A helical minibinder against the MTH538 TIR-like domain

The binder covers a mostly helical patch of the MTH538 TIR-like domain, a protein from the Bacteroidota/Chlorobiota group. Nonpolar and charged side chains mingle on this surface, which is bordered by a strand and a loop. All structures and outcomes described here are computed, and none comes from a laboratory measurement.

The target sequence is: MANRKNVFLSHHSVDEHQIGKLKALLGRKGYEIRNSSIDSTKPNNATSPDYIKSILRPLINWAGTFVCIIGKDTATREWVNWEIKQAHLQGKHIVGVFAHGASDADVPENLNKYGHSLVKWTGDNLINAIEGDTKWCNDDGTSRPNFSGILRSTC

The starting binder sequence is: MKTIKELIEEIRKLAKEALDEGMKSEAEAVFGMLENIEEEPEMAKYFAKDGIEFMKEKIPKYGKEKKKILKEIKELFKQILKIAKEEEAKANQ

The two are predicted to dock like this:
Amino acid sequence: MANRKNVFLSHHSVDEHQIGKLKALLGRKGYEIRNSSIDSTKPNNATSPDYIKSILRPLINWAGTFVCIIGKDTATREWVNWEIKQAHLQGKHIVGVFAHGASDADVPENLNKYGHSLVKWTGDNLINAIEGDTKWCNDDGTSRPNFSGILRSTC
Amino acid sequence: MKTIKELIEEIRKLAKEALDEGMKSEAEAVFGMLENIEEEPEMAKYFAKDGIEFMKEKIPKYGKEKKKILKEIKELFKQILKIAKEEEAKANQ
């Protein structure tokens, strides 16, 4: 698990306060975090898909774990699914976490297809999932049916 | 023996040539990769590796002259990757 301390967070349209708490928790536990922010140090005003992908692929590659923070925003769903597919193609551990207000219906298609773990938002759930736990849960923490070929455990 | 900084400047020059030839999307992606290597040198191997793969994907789309520019960029990213891996290996000794 060479890069398990390196975490990529995908958090499109999730409450920044929730994300701040998560980053603080992970930081205290010694994780390094990078996210899908595009407000960082761009050399120009490029917004093309190639430019965005050229930033995201190295960040996902750097990570040992890809964390999808599940929220209600459908406008970014295509990018979230692309990120999850990239994490899958790169052989990353893929974790989903329900943000406040999110429900089972908000789970991205590629998380259902490729995700290794899906858990309710608690510090313990997230840390265990990042460390390799494969629990597959509904938004209320109960066990979620597994219709994939991926090995997933009960909650 | 060229440094990563010298290689970045060579790639930047070629990316400007690519832009002048109408390869805007490719040039912008390359500029972004270079900026990130400059700002976070420890990420150099990840961005150089992606740069190599990006060039391999784009090269077949173009004719002889544009292809030549992208191939030169690819070779320079390979040199950055080699140096970054060597520096990482020395740091771990």

The binder meets the target with its second and third helices and the loop between them. Each mutant is compared with the parent sequence, meaning the best design so far, and its mutations are kept only if it does better.

The first mutant combines Glu39→Arg and Phe47→Met. The binder's Glu39, in the second helix, has no lasting target contact, while Phe47, in the third, rests against target Pro58. Predicted affinity is lower, and the complex has no reliable geometry. A flexible methionine may cover proline less well than a flat ring does, though the charge reversal could also be responsible.

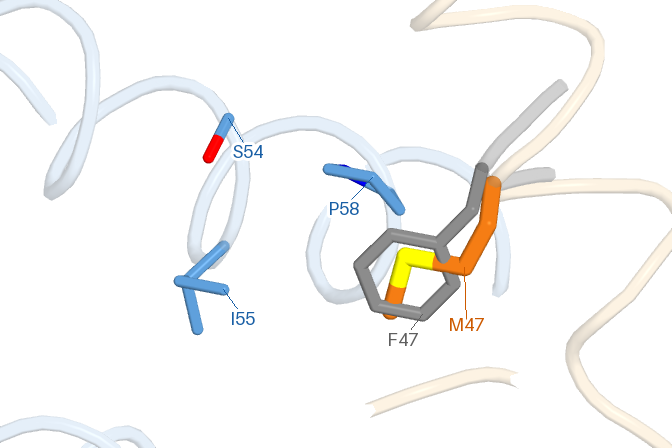
Phe47→Met near target Ser54, Ile55 and Pro58, with the old side chain gray, the new one orange and target residues blue. Only one of the repeated predictions is pictured each time, with dashes for its possible hydrogen bonds; only those that persist from model to model count as bonds in the text.

Tyr46→His alters a third-helix residue that lies against target Pro58, Asn61 and Trp62. The mutation is computed to be unfavorable, and the binder's placement becomes uncertain. Histidine is also aromatic, but its smaller, more polar ring probably makes a poorer partner for proline and tryptophan.

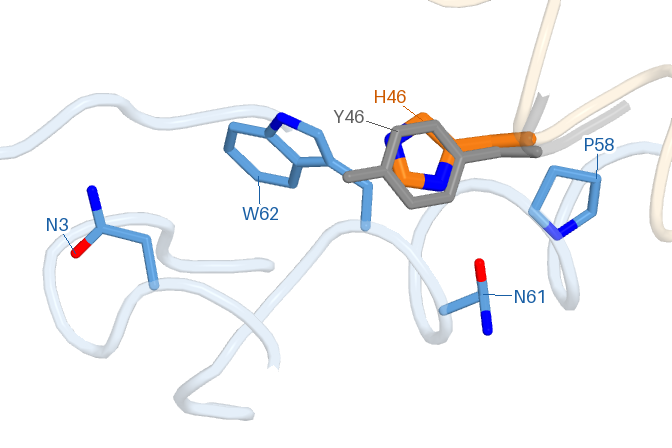
Tyr46→His with target Asn3, Pro58, Asn61 and Trp62.

Glu35→Met is paired with Asp50→Ile. In the binder, Glu35 of the second helix has no steady partner, whereas Asp50 of the third touches target Pro58 and forms a salt bridge with target Arg57. The pair is predicted to impair binding severely, leaving no dependable docked structure. Isoleucine may give up the ion pair without offering a suitable contact in return, but its effect cannot be separated from that of methionine.

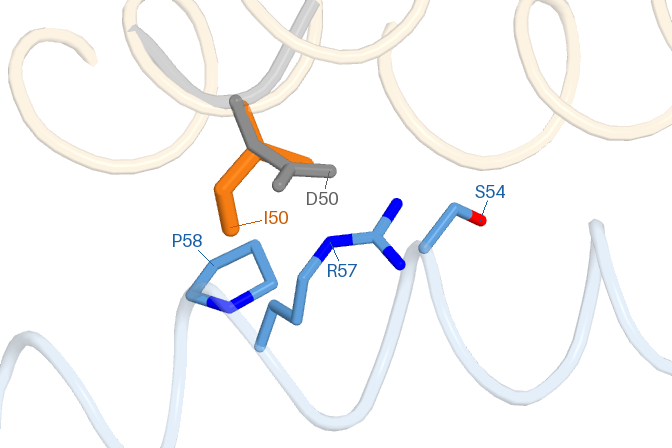
Asp50→Ile, overlaid on the parent's pose, with target Ser54, Arg57 and Pro58.

Tyr46→Leu and Phe47→Tyr change the neighboring binder rings that share target Pro58, with Tyr46 also reaching Asn61 and Trp62. Predicted affinity is much lower, and the new contacts cannot be established. Leucine lacks a broad ring face, and the added hydroxyl at 47 may be awkward to bury, so either could contribute.

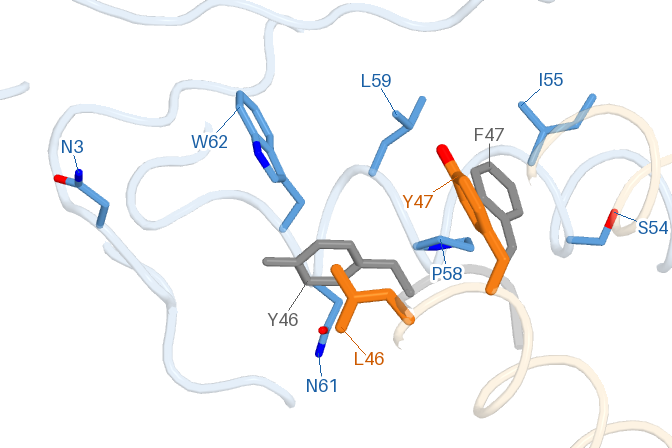
Tyr46→Leu and Phe47→Tyr with target Asn3, Ser54, Ile55, Pro58, Leu59, Asn61 and Trp62.

The next mutant carries Asn36→Gln and Phe54→Leu. The binder's Asn36, in the second helix, only grazes target Ile55, and Phe54, in the third, leans on target Asp50. The combination is computed to be favorable and becomes the parent sequence. Gln36 now sits against Ile55, while Leu54 hardly reaches the aspartate. Glutamine's extra methylene plausibly closes a gap, although removing a bulky ring from beside a carboxylate may also help.

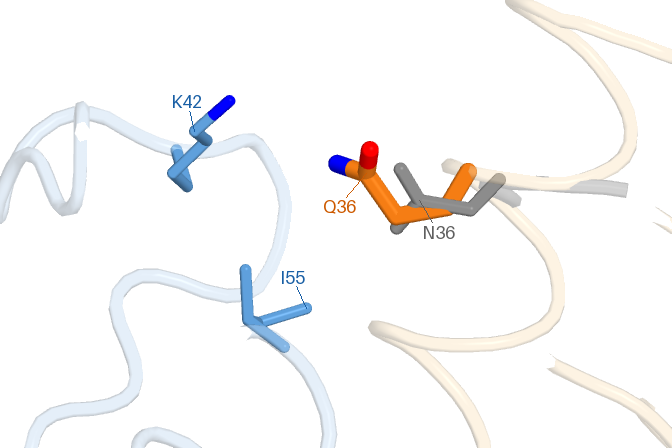
Asn36→Gln with target Lys42 and Ile55.

Gln36→Asp and Lys58→Tyr replace the binder's new contact with target Ile55 and its third-helix salt bridge to target Asp50. These mutations are predicted to impair binding greatly, and no trustworthy arrangement emerges. A short, charged aspartate seems ill suited to isoleucine, and tyrosine cannot supply lysine's positive charge.

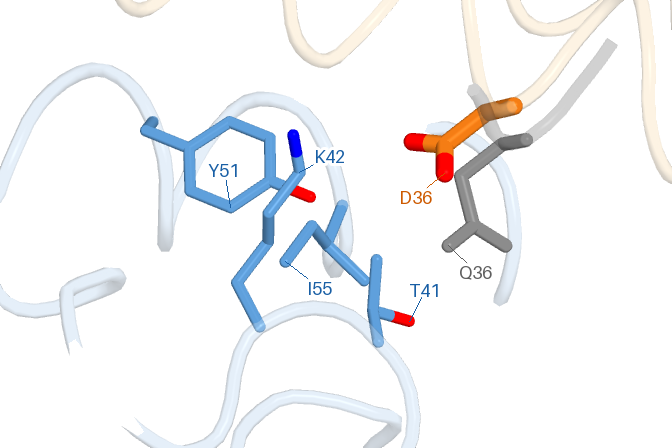
Gln36→Asp with target Thr41, Lys42, Tyr51 and Ile55.

Glu35→Met returns, this time with Tyr46→Glu. In the current parent sequence Glu35 touches target Pro43, and Tyr46 still covers target Pro58, Asn61 and Trp62. Predicted affinity is far lower, with the binding mode unresolved. A carboxylate on this largely nonpolar patch is a likely liability, in keeping with the earlier replacements of Tyr46, though methionine may share the blame.

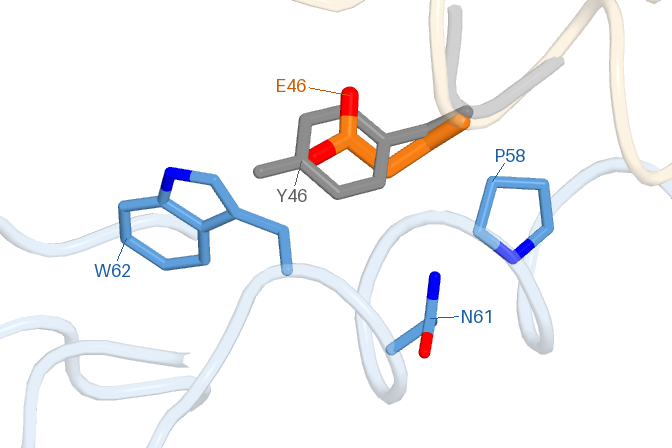
Tyr46→Glu with target Pro58, Asn61 and Trp62.

Ala29→Leu enlarges a second-helix residue that lies against target Asp50. This single mutation is computed to be strongly unfavorable, and the binder no longer takes up a well-defined position. The two proteins probably approach so closely here that a methyl group fits and a larger side chain does not.

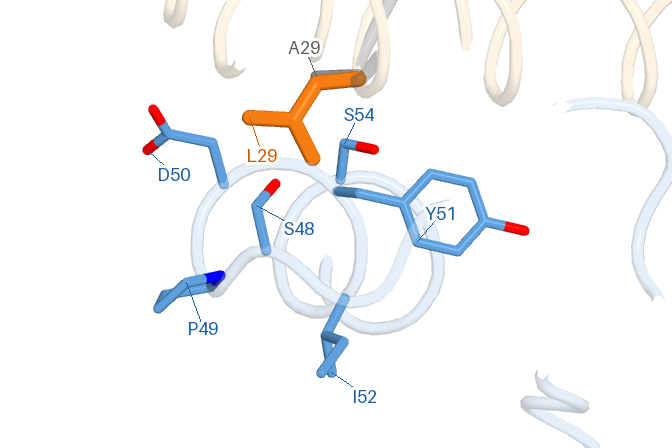
Ala29→Leu, overlaid on the parent's pose, with target Ser48, Pro49, Asp50, Tyr51, Ile52 and Ser54.

Ser25→Asn and Glu28→Lys fall in the same helix. The binder's Ser25 touches and hydrogen-bonds to target Asp50, while Glu28 contacts target Ala46 and hydrogen-bonds to target Ser48. Together they are predicted to impair binding sharply, and the docking is uncertain. Asparagine may be too long to reproduce serine's bond, and lysine cannot accept a hydrogen bond as glutamate can.

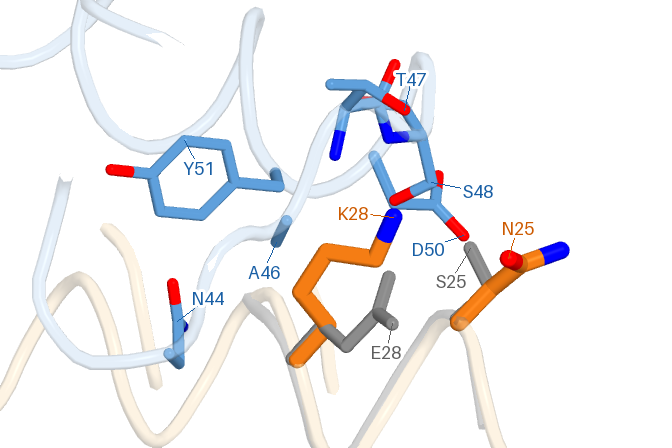
Ser25→Asn and Glu28→Lys, overlaid on the parent's pose, with target Asn44, Ala46, Thr47, Ser48, Asp50 and Tyr51.

Glu40→Asp and Asp50→Tyr alter binder residues that form salt bridges. Glu40, in the loop, pairs with target Arg34, and Asp50 pairs with target Arg57 while touching Pro58. Predicted affinity is higher, so both mutations enter the parent sequence. Asp40 keeps the bridge to Arg34. Tyr50 gives up the ion pair but lies across Arg57, Pro58 and now Asn61. A ring that spreads over this surface may outweigh an exposed salt bridge, though the shorter acid at 40 could also contribute.

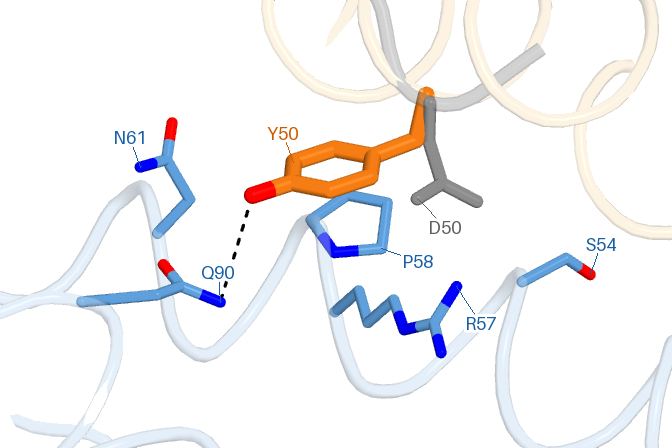
Asp50→Tyr with target Ser54, Arg57, Pro58, Asn61 and Gln90.

Glu35→Asn changes a binder residue that has no persistent target contact in this parent sequence. The mutation is predicted to improve binding and is carried forward. Asn35 has no steady partner either, so the contacts do not explain the gain.

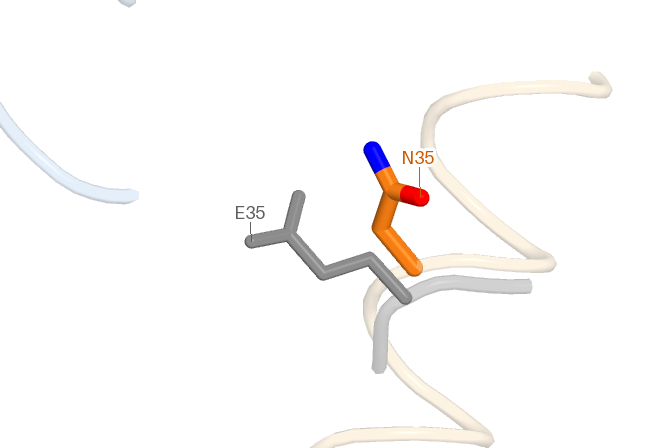
Glu35→Asn, with no target residue close enough to be drawn.

Asp40→Trp comes with Lys49→Ala. The binder's Asp40 pairs with target Arg34, and Lys49, in the third helix, just brushes target Asn61. The mutant is computed to be highly unfavorable and yields no credible complex. Trading the loop's acid for a bulky neutral ring seems the likelier cause, since lysine makes so little contact, but neither mutation is tested alone.

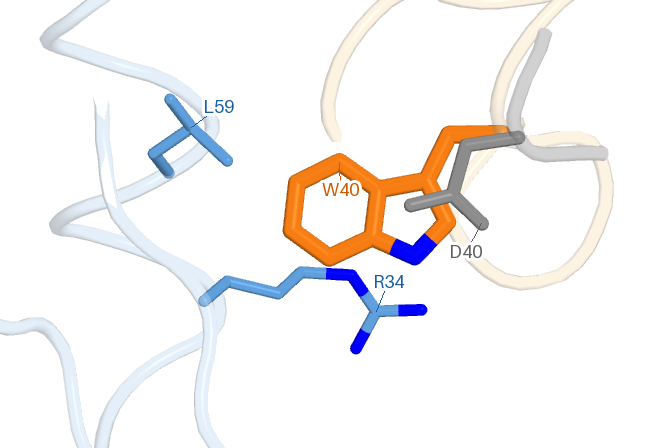
Asp40→Trp, overlaid on the parent's pose, with target Arg34 and Leu59.

Ala29→Ile and Tyr50→Leu replace the binder's methyl group against target Asp50 and its ring across target Arg57, Pro58 and Asn61. Predicted affinity is much lower, and the binder's orientation is undetermined. Crowding at 29 could suffice, as leucine there suggests. An aliphatic side chain at 50 may also be a poor choice, offering neither aspartate's charge nor tyrosine's flat face.

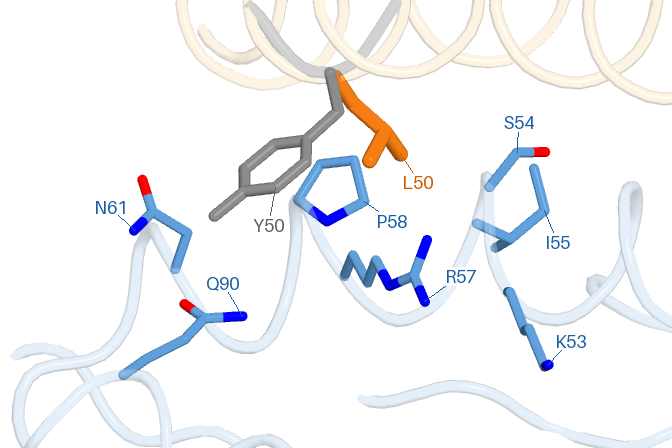
Tyr50→Leu, overlaid on the parent's pose, with target Lys53, Ser54, Ile55, Arg57, Pro58, Asn61 and Gln90.

Glu28→Phe is combined with Lys58→Glu. The binder's Glu28 now only skims target Ser48 and Tyr51, while Lys58 retains its salt bridge to target Asp50. The pair is predicted to impair binding by a wide margin. Phe28 settles against Ser48, but Glu58 finds no lasting partner, and the interface shifts. The backbone of binder Ala29 hydrogen-bonds to target Ser54, and binder Phe31 and Asn35 engage target Tyr51. Meanwhile binder Ala29 and Glu26 move away from target Asp50, and binder Tyr46 leaves target Pro58. The new contacts, and the relief of like charges at Glu26, apparently fail to repay the lost salt bridge and packing.

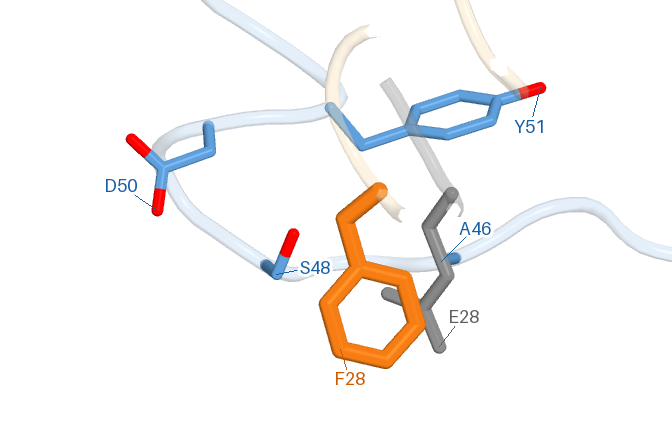
Glu28→Phe with target Ala46, Ser48, Asp50 and Tyr51.

Gln36→Arg and Met43→Glu affect the binder's contact with target Ile55 and a third-helix residue nestled among target Arg34, Pro58, Leu59 and Trp62. The result is computed to be very unfavorable, with no convincing bound structure. Glutamate might pair with Arg34, but it would bring a charge into otherwise nonpolar surroundings, as would arginine beside Ile55.

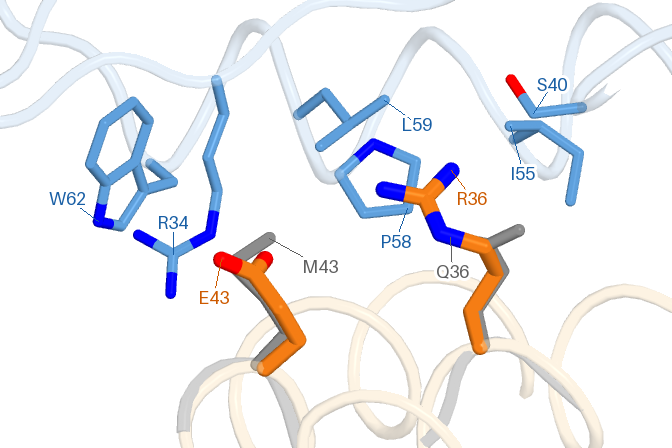
Gln36→Arg and Met43→Glu, overlaid on the parent's pose, with target Arg34, Ser40, Ile55, Pro58, Leu59 and Trp62.

The best design overall carries Glu35→Asn, Asn36→Gln, Glu40→Asp, Asp50→Tyr and Phe54→Leu. Its predicted affinity is far higher than that of the starting binder, and its interface is modelled with confidence.

The final sequence is: MKTIKELIEEIRKLAKEALDEGMKSEAEAVFGMLNQIEEDPEMAKYFAKYGIELMKEKIPKYGKEKKKILKEIKELFKQILKIAKEEEAKANQ

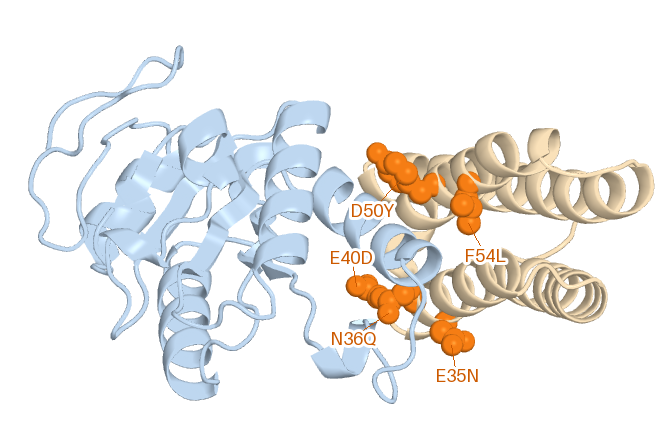
The whole final complex, with the target pale blue, the binder pale orange and side chains that differ from the start shown as orange spheres.

The predictions favor a binder that surrounds target Pro58 with broad, uncharged side chains. Binder Tyr46 extends this cover to target Asn61 and Trp62, Phe47 to Ile55, and Tyr50 to Arg57 and Asn61, while Met43 reaches Leu59 and Trp62. From the second helix, binder Met33 rests on target Ser54, and a neutral Gln36 is long enough to meet target Ile55. At binder position 35, asparagine is preferred to glutamate for reasons the contacts leave open.

On either side of this center, the predictions favor complementary polar groups: acids at binder positions 40 and 42 for target Arg34, and binder Ser25 and Lys58 for target Asp50, with a small alanine close by at binder position 29. The clearest things to avoid are enlarging that alanine and exchanging Tyr46 for a smaller, more polar ring. Charges at binder positions 36, 43 or 46, aliphatic side chains at 50, and loss of the salt bridges at 40 or 58 also accompany lower predicted affinity, although that evidence comes only from paired mutations.